Engineer: A phenylalanine sits amid the loops that form this site on an acetyltransferase from Pseudomonadota.

The target sequence is: MSGLLLVGGGGHCRSCIDVIEADARYTIRGVVDRQPAAVADLLGYPLLGDDAMLASLLERERNALVTVGQIKSAEARIRLYSLLKSVDAVLPSIVSPHAYVSKHAGMGEGTVVFHGGIVNARAFIGRNCIVNSRALIEHDAVVGDHSHISTGALVNGSCHIGNGTFVGSGAVVHNGVKIGSGCVIAAGAVVKNDVPDGTLMRGDQ

The starting 70-residue minibinder is: MTRVERELEPFKQFFLEVLRKAEDAGYEVFEGVTAERVERYTLREFLERFSDLFSFSPRFRELLRRFRAQ

Structure prediction before any mutation:
């Protein structure tokens, strides 16, 4: 099996570890974190250093994954993705064996589909995305790069979600809605109308 | 066009549809990647650049293996 380096050692990393272990296509080499002294409990995997070590750690085995979560902003994920690309990392997509991704869909590098996630026919998910546990991406929907569709969120058919957008846990995006880039959609929100770039949406819209 | 090529061509056409739909909505799927540019690639050029978009699919991986073997 090919080795995989994880970049970011927080709670989201532990969730990624569980999916990667279940998928069983990669051996986790260990974790890199920019603040190593603050890292706790990596489920038995080694902490290999900080971001400065990336070039040397990826010299021979180039597979890496961004394992930093996204709640308020995609900035950290985008920065780490760009850093990994600058050192010629290969960022595989990871799909839980308990998820379903249609053979008629597409998804970009570095995207993870967690347990129970569903990506339906002709959906397209960008690069470095989180399709979290039990999230549903319906037919023909498009999700932009660096976006997080959180636990149990439903993106209905033909929706467009921009880059760097967070769709909160259990949110429902109505059919055909366009949500811009850099948005934060609150958990449980119902999005009925298009949402401009940079919007922080609280409940019911 | 070989049978394998006919089975792979729909992946290029799907990606083109995604790019065109995004452009019509005023949104860029990948920086610097336009439907116009991708349309001009041969199937081989497309696969060299974008095959990873479908690498999760065992069927796609099998088709790609057969394509590379011919």
């Amino acid at each position: 099996m090919s080795g995989l380096l994880l970049v970011g050692g927080g709670g989201h990393c532990r969730s990624c570890i569980d999916v990667i272990e279940a998928d069983a296509r990669y051996t986790i080499r260990g974790v890199v974190d920019r603040q190593p002294a603050a890292v706790a409990d990596l489920l038995g995997y080694p902490l290999l250093g900080d971001d400065a070590m990336l070039a040397s750690l990826l010299e021979r085995e180039r597979n890496a994954l961004v394992t930093v979560g996204q709640i308020k902003s995609a900035e950290a994920r985008i920065r780490l993705y760009s850093l990994l690309k600058s050192v010629d990392a290969v960022l595989p997509s990871i799909v839980s064996p308990h998820a379903y991704v249609s053979k008629h869909a597409g998804m970009g590098e570095g995207t993870v589909v967690f347990h129970g996630g569903i990506v339906n026919a002709r959906a397209f998910i960008g690069r470095n995305c989180i399709v979290n546990s039990r999230a549903l991406i319906e037919h023909d929907a498009v999700v932009g790069d660096h976006s997080h569709i959180s636990t149990g969120a439903l993106v209905n058919g033909s929706c467009h979600i921009g880059n760097g957008t967070f769709v909160g846990s259990g949110a429902v995006v109505h059919n055909g809605v366009k949500i811009g880039s850099g948005c934060v959609i609150a958990a449980g929100a119902v999005v009925k109308n298009d949402v401009p770039d940079g919007t922080l949406m609280r409940g019911d819209q | 066009m070989t049978r394998v090529e006919r089975e792979l061509e729909p992946f290029k056409q799907f990606f083109l549809e995604v790019l065109r739909k995004a452009e019509d909505a005023g949104y860029e799927v990948f920086e610097g990647v336009t439907a116009e540019r991708v349309e001009r690639y041969t199937l081989r050029e497309f696969l060299e650049r974008f095959s990873d978009l479908f690498s999760f699919s065992p069927r796609f991986r099998e088709l790609l293996r057969r394509f590379r073997a011919q």

How does the binder meet that phenylalanine?

Analyst: The target's F124 is surrounded by binder residues F14, F15 and V18 from helix 1, V29 and F30 from a loop, and L53 from helix 3. Every structure and outcome we discuss is computed, and none is measured. Each mutant is compared with the baseline, the best design so far.

Engineer: Is F15->E/E17->D favourable for binding? In helix 1, F15 rests against target F124, and E17 forms a salt bridge with target R122.

Analyst: No, it is predicted to be highly unfavourable. The mutant has no reliable placement on the target. A charge beside an aromatic ring and a shorter reach toward arginine could both hurt, but their effects can't be separated.

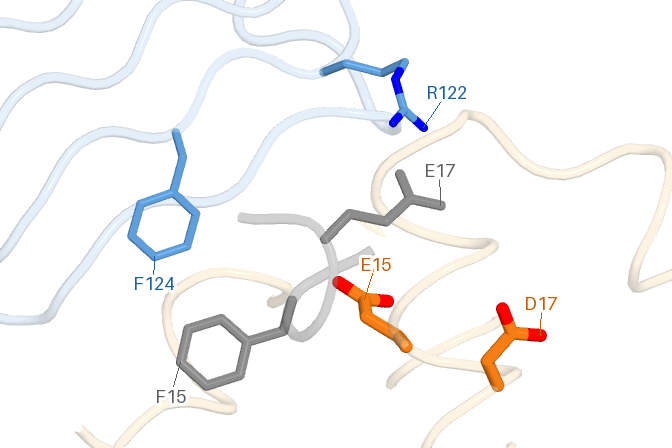
F15->E/E17->D is overlaid on the baseline's pose near target R122 and F124, with old side chains gray, new ones orange and target residues blue. In every panel, a dashed line is a polar contact in that particular model; some don't hold up in repeat predictions, and the text doesn't count them.

Engineer: Estimate what K21->D does to binding. This helix 1 lysine only grazes target D140 and H160.

Analyst: It likely impairs binding severely, and no dependable pose is predicted. Aspartate would bring a negative charge near target D140, so repulsion is a plausible cause.

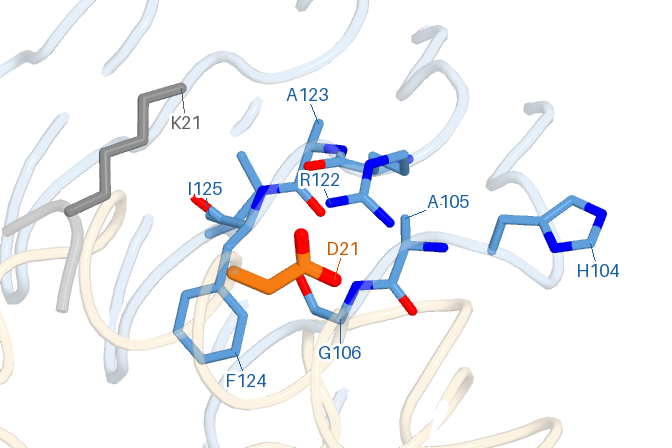
K21->D is overlaid on the baseline's pose, with target H104, R122 and F124 among the residues drawn.

Engineer: How would F30->K/D52->N change the interaction? Loop residue F30 lies against target F124 and R127, while D52 in helix 3 sits near the like charge of target E109.

Analyst: It is expected to weaken it, and the new contacts are uncertain. Lysine would replace aromatic packing with a positive charge near target R127, though either substitution could be responsible.

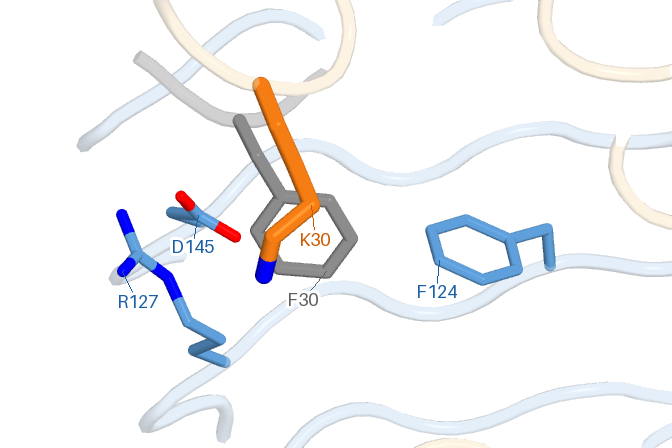
F30->K is shown with target F124, R127 and D145.

Engineer: Is D52->N favourable alone? It removes the negative charge near target E109.

Analyst: No, the prediction is unfavourable, with no trustworthy pose. The contacts don't explain this, since easing repulsion would ordinarily help. It also means the previous loss can't be pinned on F30->K.

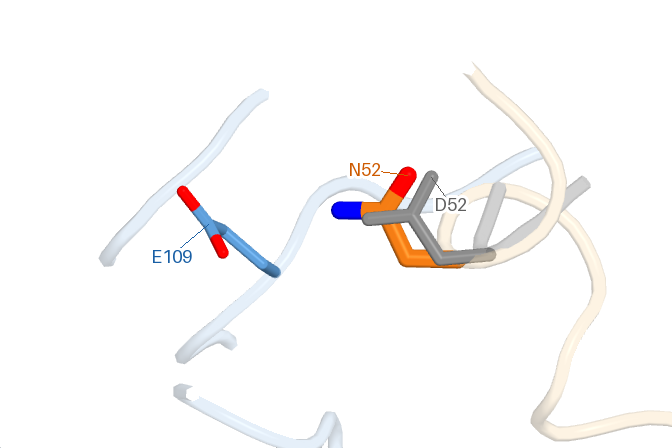
D52->N is shown beside target E109.

Engineer: Estimate the effect of F15->W/L53->M. Both original residues touch target F124, and L53 also makes a backbone hydrogen bond with target M107.

Analyst: Predicted binding is greatly impaired, and the binder's position is unresolved. A larger ring or a longer chain may fit poorly in the crowd around target F124.

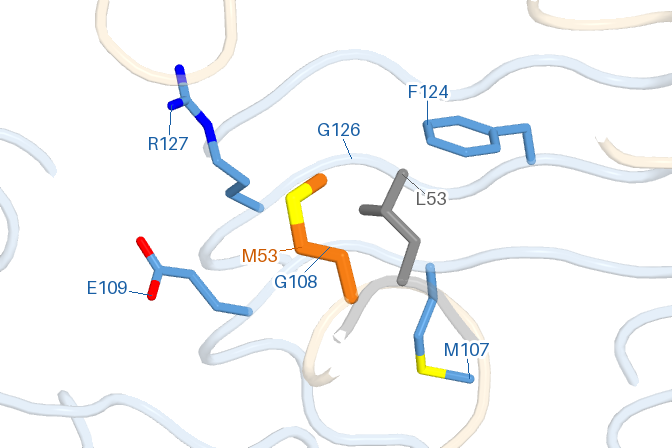
L53->M is overlaid on the baseline's pose near target M107, E109 and F124.

Engineer: How would F14->M/F56->Y change things? F14 in helix 1 contacts target A105, R122 and F124. Loop residue F56 covers target V101, A105, G106 and M107.

Analyst: The modelled interaction weakens, and no clear pose emerges. Losing one ring could cost packing, and adding a hydroxyl to the other could be awkward on a largely nonpolar patch.

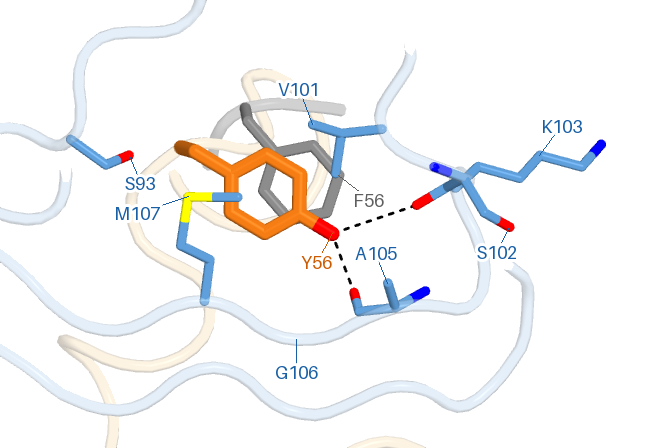
F56->Y is shown with target V101, A105, G106 and M107.

Engineer: Is K21->P a favourable change for the lysine that brushes target D140 and H160?

Analyst: No, it is computed to be very unfavourable, with no settled placement. Proline removes the positive charge and lacks the backbone hydrogen that a helix uses for bonding, so it may distort helix 1.

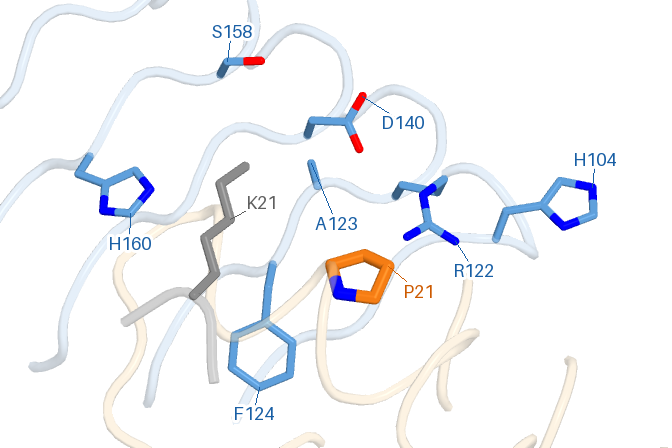
K21->P is overlaid on the baseline's pose near target R122, D140 and H160.

Engineer: Estimate the effect of D52->H/S57->G. D52 neighbours target E109, while loop residue S57 has no consistent partner.

Analyst: The pair is predicted to impair binding. There is no reliable pose to explain why. Glycine may loosen the loop, or the aspartate may serve a role that its contacts don't reveal.

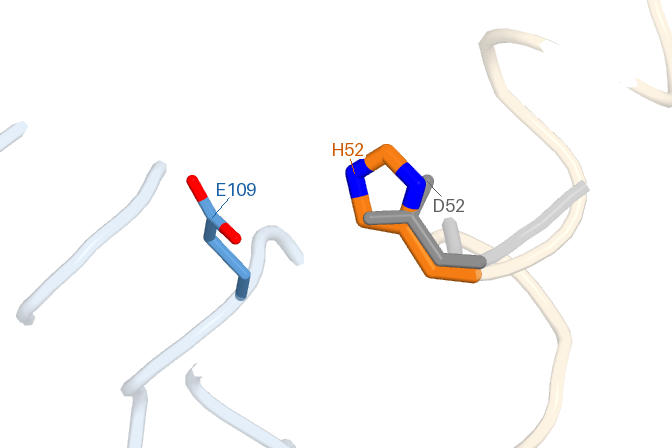
D52->H is shown beside target E109.

Engineer: How would F11->D change the interaction? F11 is in helix 1 and makes no lasting contact with the target.

Analyst: It would weaken it sharply, according to the prediction, and leave the pose undetermined. Interface contacts offer no explanation. F11 may support the binder's own hydrophobic core, where a charge would be disruptive.

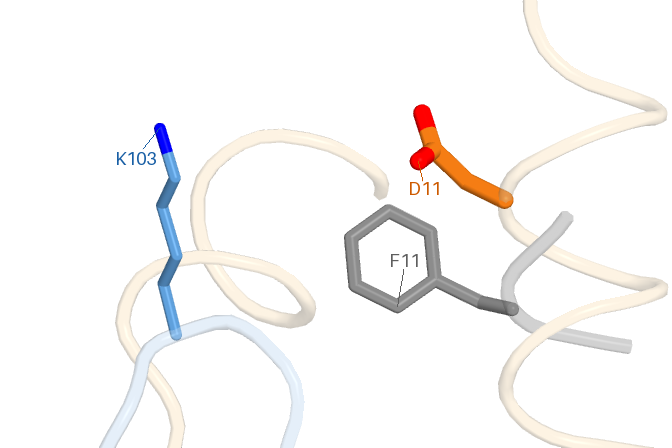
F11->D is overlaid on the baseline's pose, with target K103 drawn.

Engineer: Is A25->M/L53->E favourable? A25 in helix 1 touches target K178, and L53 meets target F124 and the backbone of M107.

Analyst: No, it is predicted to be unfavourable, and the new contacts are unclear. Glutamate may be a poor neighbour for target F124 and E109, but methionine's bulk could also contribute.

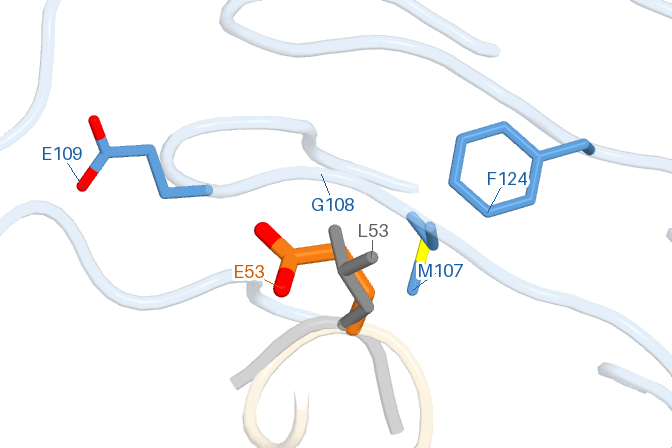
L53->E is shown with target M107, G108, E109 and F124.

Engineer: Estimate the effect of K21->D/L53->F. K21 skims target D140 and H160, while L53 leans on target F124 and bonds to M107.

Analyst: Expected binding falls steeply, with no credible pose. K21->D alone already gives a large loss, so this says little about phenylalanine at position 53.

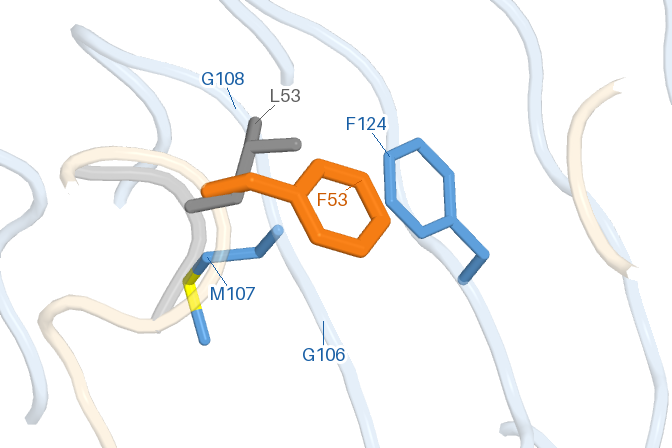
L53->F is overlaid on the baseline's pose near target G106, M107, G108 and F124.

Engineer: How would Y27->F/L53->A change the interaction? Loop residue Y27 hardly reaches target G162, and L53 has its contacts with target M107 and F124.

Analyst: It is predicted to strengthen it greatly, and this mutant becomes the baseline. F27 lies across target V142, G144, H160, I161 and G162, while A53 keeps both of leucine's contacts. More of the binder's loop engages too: V29 gains a backbone hydrogen bond with target D145, E31 gains one with target R127, and F30 reaches target G108. Dropping the hydroxyl may let the ring settle, or alanine may allow a closer approach. Neither substitution is isolated.

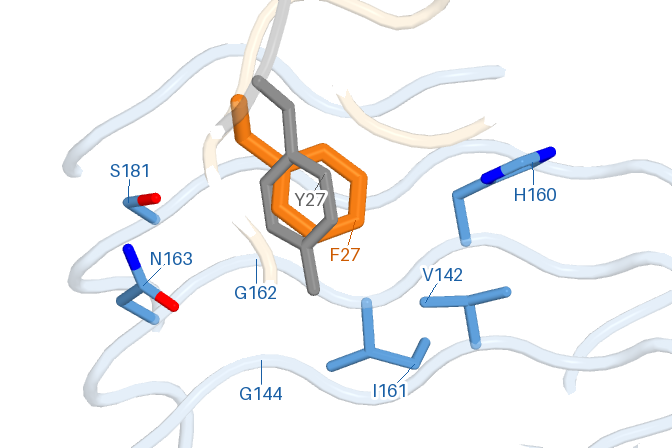
Y27->F is shown with target V142, G144, H160, I161 and G162.

Engineer: Is K21->L/R61->E favourable? In this baseline K21 forms a salt bridge with target D140, and R61 in helix 4 lies near the like charge of target R25.

Analyst: No, it is strongly unfavourable in the prediction, with no dependable placement. Leucine cannot make that salt bridge, which fits the earlier losses at position 21, although R61->E may share the blame.

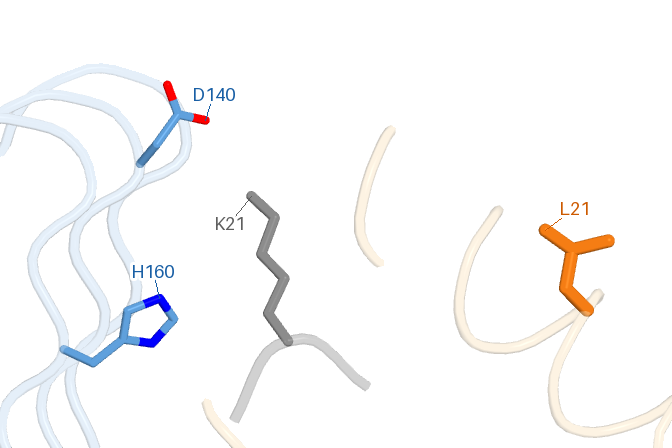
K21->L is overlaid on the baseline's pose near target D140 and H160.

Engineer: Estimate the effect of F56->W, at the loop position covering target V101, A105, G106 and M107.

Analyst: It is expected to impair binding severely. Tryptophan keeps only target V101 and M107. Elsewhere, binder F27 gains target G180 but loses V142 and I161, and binder E31 loses its bond to target R127. The larger ring probably fits this patch poorly and shifts the whole binder.

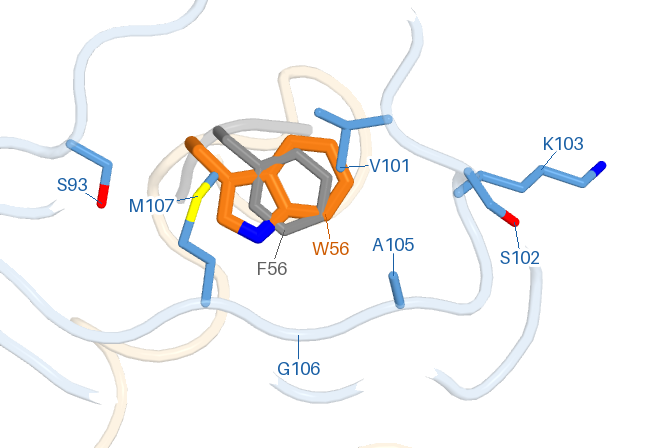
F56->W is shown with target V101, A105, G106 and M107.

Engineer: How would V29->Y/E31->N change the interaction? In the loop, V29 touches target F124 and V142 and bonds to the backbone of D145. Binder E31 hydrogen-bonds with target R127, D145 and N163, though its charge is close to that of D145.

Analyst: It likely wouldn't change predicted binding, so the baseline stays. Y29 contacts target V142 and G144 and bonds to the backbone of I161, while N31 only grazes target D145. Binder F27 and F30 also exchange some partners. The gains and losses seem to cancel.

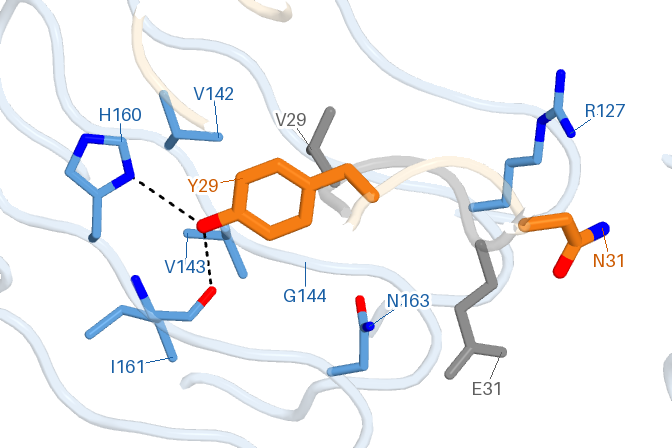
V29->Y/E31->N is shown with target R127, V142, G144, I161 and N163.

Engineer: Is K12->F/F27->P favourable? K12 in helix 1 has no regular target contact, and F27 spans target V142, G144 and H160 through G162.

Analyst: No, it is computed to be unfavourable. F12 finds no steady partner either. P27 makes a backbone hydrogen bond with target H160 but lies against only H160 and G162, and binder E31 loses its packing against target N163. The missing aromatic surface is a likely cause, though K12->F can't be excluded.

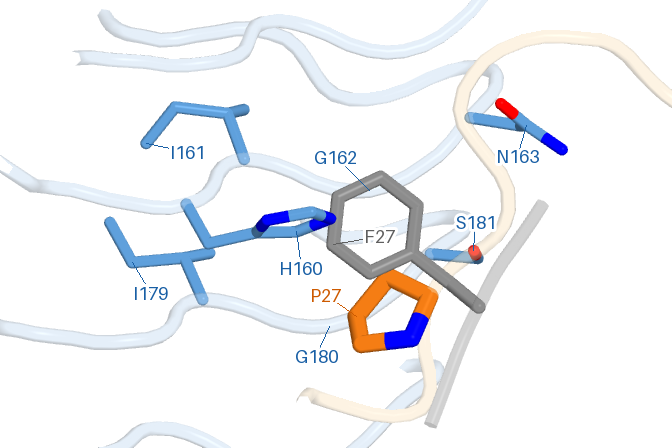
F27->P is shown with target H160, I161 and G162.

Engineer: Estimate the effect of F14->L, where the helix 1 ring meets target A105, R122 and F124.

Analyst: It improves predicted binding and is carried into the baseline. L14 keeps target R122 and F124 and touches H104 in place of A105. Binder F27 gains target K178 and I179, and binder F30 gains target M107. In exchange, binder V18 and F27 lose target V142, and binder E28 loses a backbone bond with target N163. A compact, branched hydrophobe may let the surfaces seat better.

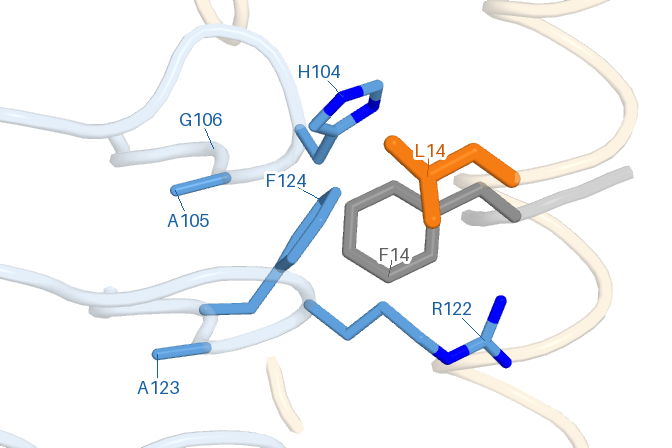
F14->L is shown with target H104, A105, R122 and F124.

Engineer: How would K21->R/S57->N change the interaction? K21 is back to brushing target D140 and H160, and loop residue S57 has no stable contact.

Analyst: It is predicted to strengthen it, and both substitutions are kept. R21 forms a salt bridge with target D140, despite the nearby positive charge of R122, and N57 hydrogen-bonds to the backbone of target K103. Binder F56 picks up target G106, while binder L14 loses target R122. Both new side chains reach farther, and either polar contact could explain the gain.

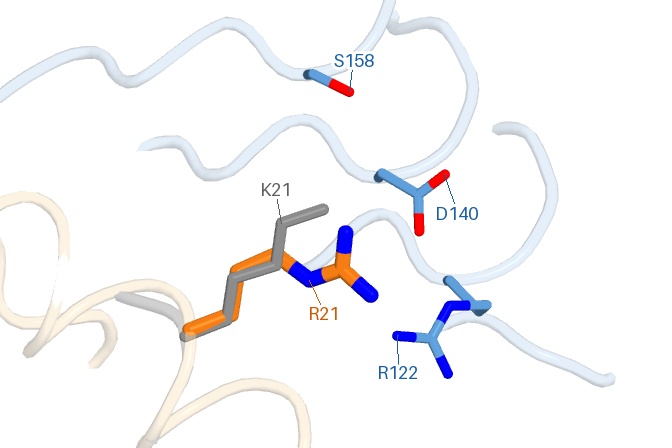
K21->R is shown with target R122, D140 and S158.

Engineer: Which design is best overall?

Analyst: The one carrying F14->L/K21->R/Y27->F/L53->A/S57->N. Its predicted binding is far better than the starting design's, and its interface is modelled with confidence.

Its sequence is: MTRVERELEPFKQLFLEVLRRAEDAGFEVFEGVTAERVERYTLREFLERFSDAFSFNPRFRELLRRFRAQ

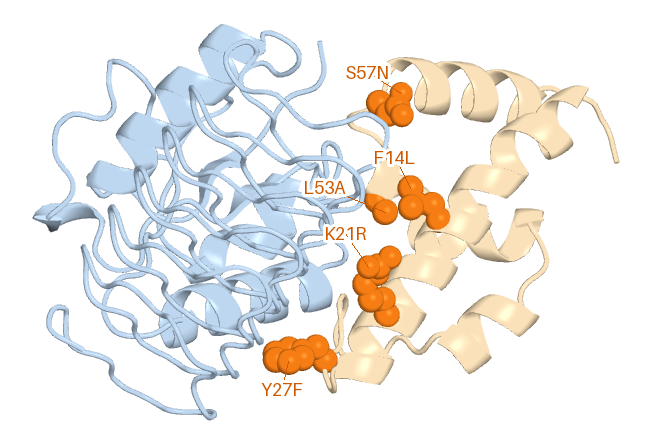
The whole final complex is shown with the target pale blue, the binder pale orange and the side chains that differ from the start as orange spheres.

Engineer: What does this target want from a binder?

Analyst: The predictions favour a hydrophobic cluster around target F124, supplied by binder L14, F15, V18, V29, F30 and F54. Two binder phenylalanines flank it: F56 on the target patch from V101 to M107, and F27 on target H160 through G162, K178 and I179. Fit seems to matter more than bulk, since leucine beats phenylalanine at position 14 and phenylalanine far outdoes tryptophan at 56.

Around that cluster, they favour complementary polar groups: binder E17 opposite target R122, a positive residue at 21 opposite target D140, and binder N57 at the backbone of target K103. Alanine at 53 is enough to keep the backbone bond to target M107. The gains at 27 and 53, and at 21 and 57, come in pairs, so their individual shares are unknown.

The predictions argue against aspartate at binder position 11, aspartate or proline at 21, and tryptophan at 56. Less directly, they discourage charges in the cluster around target F124 and losing the ring at 27. They also favour keeping binder D52, even though its charge looks mismatched beside target E109.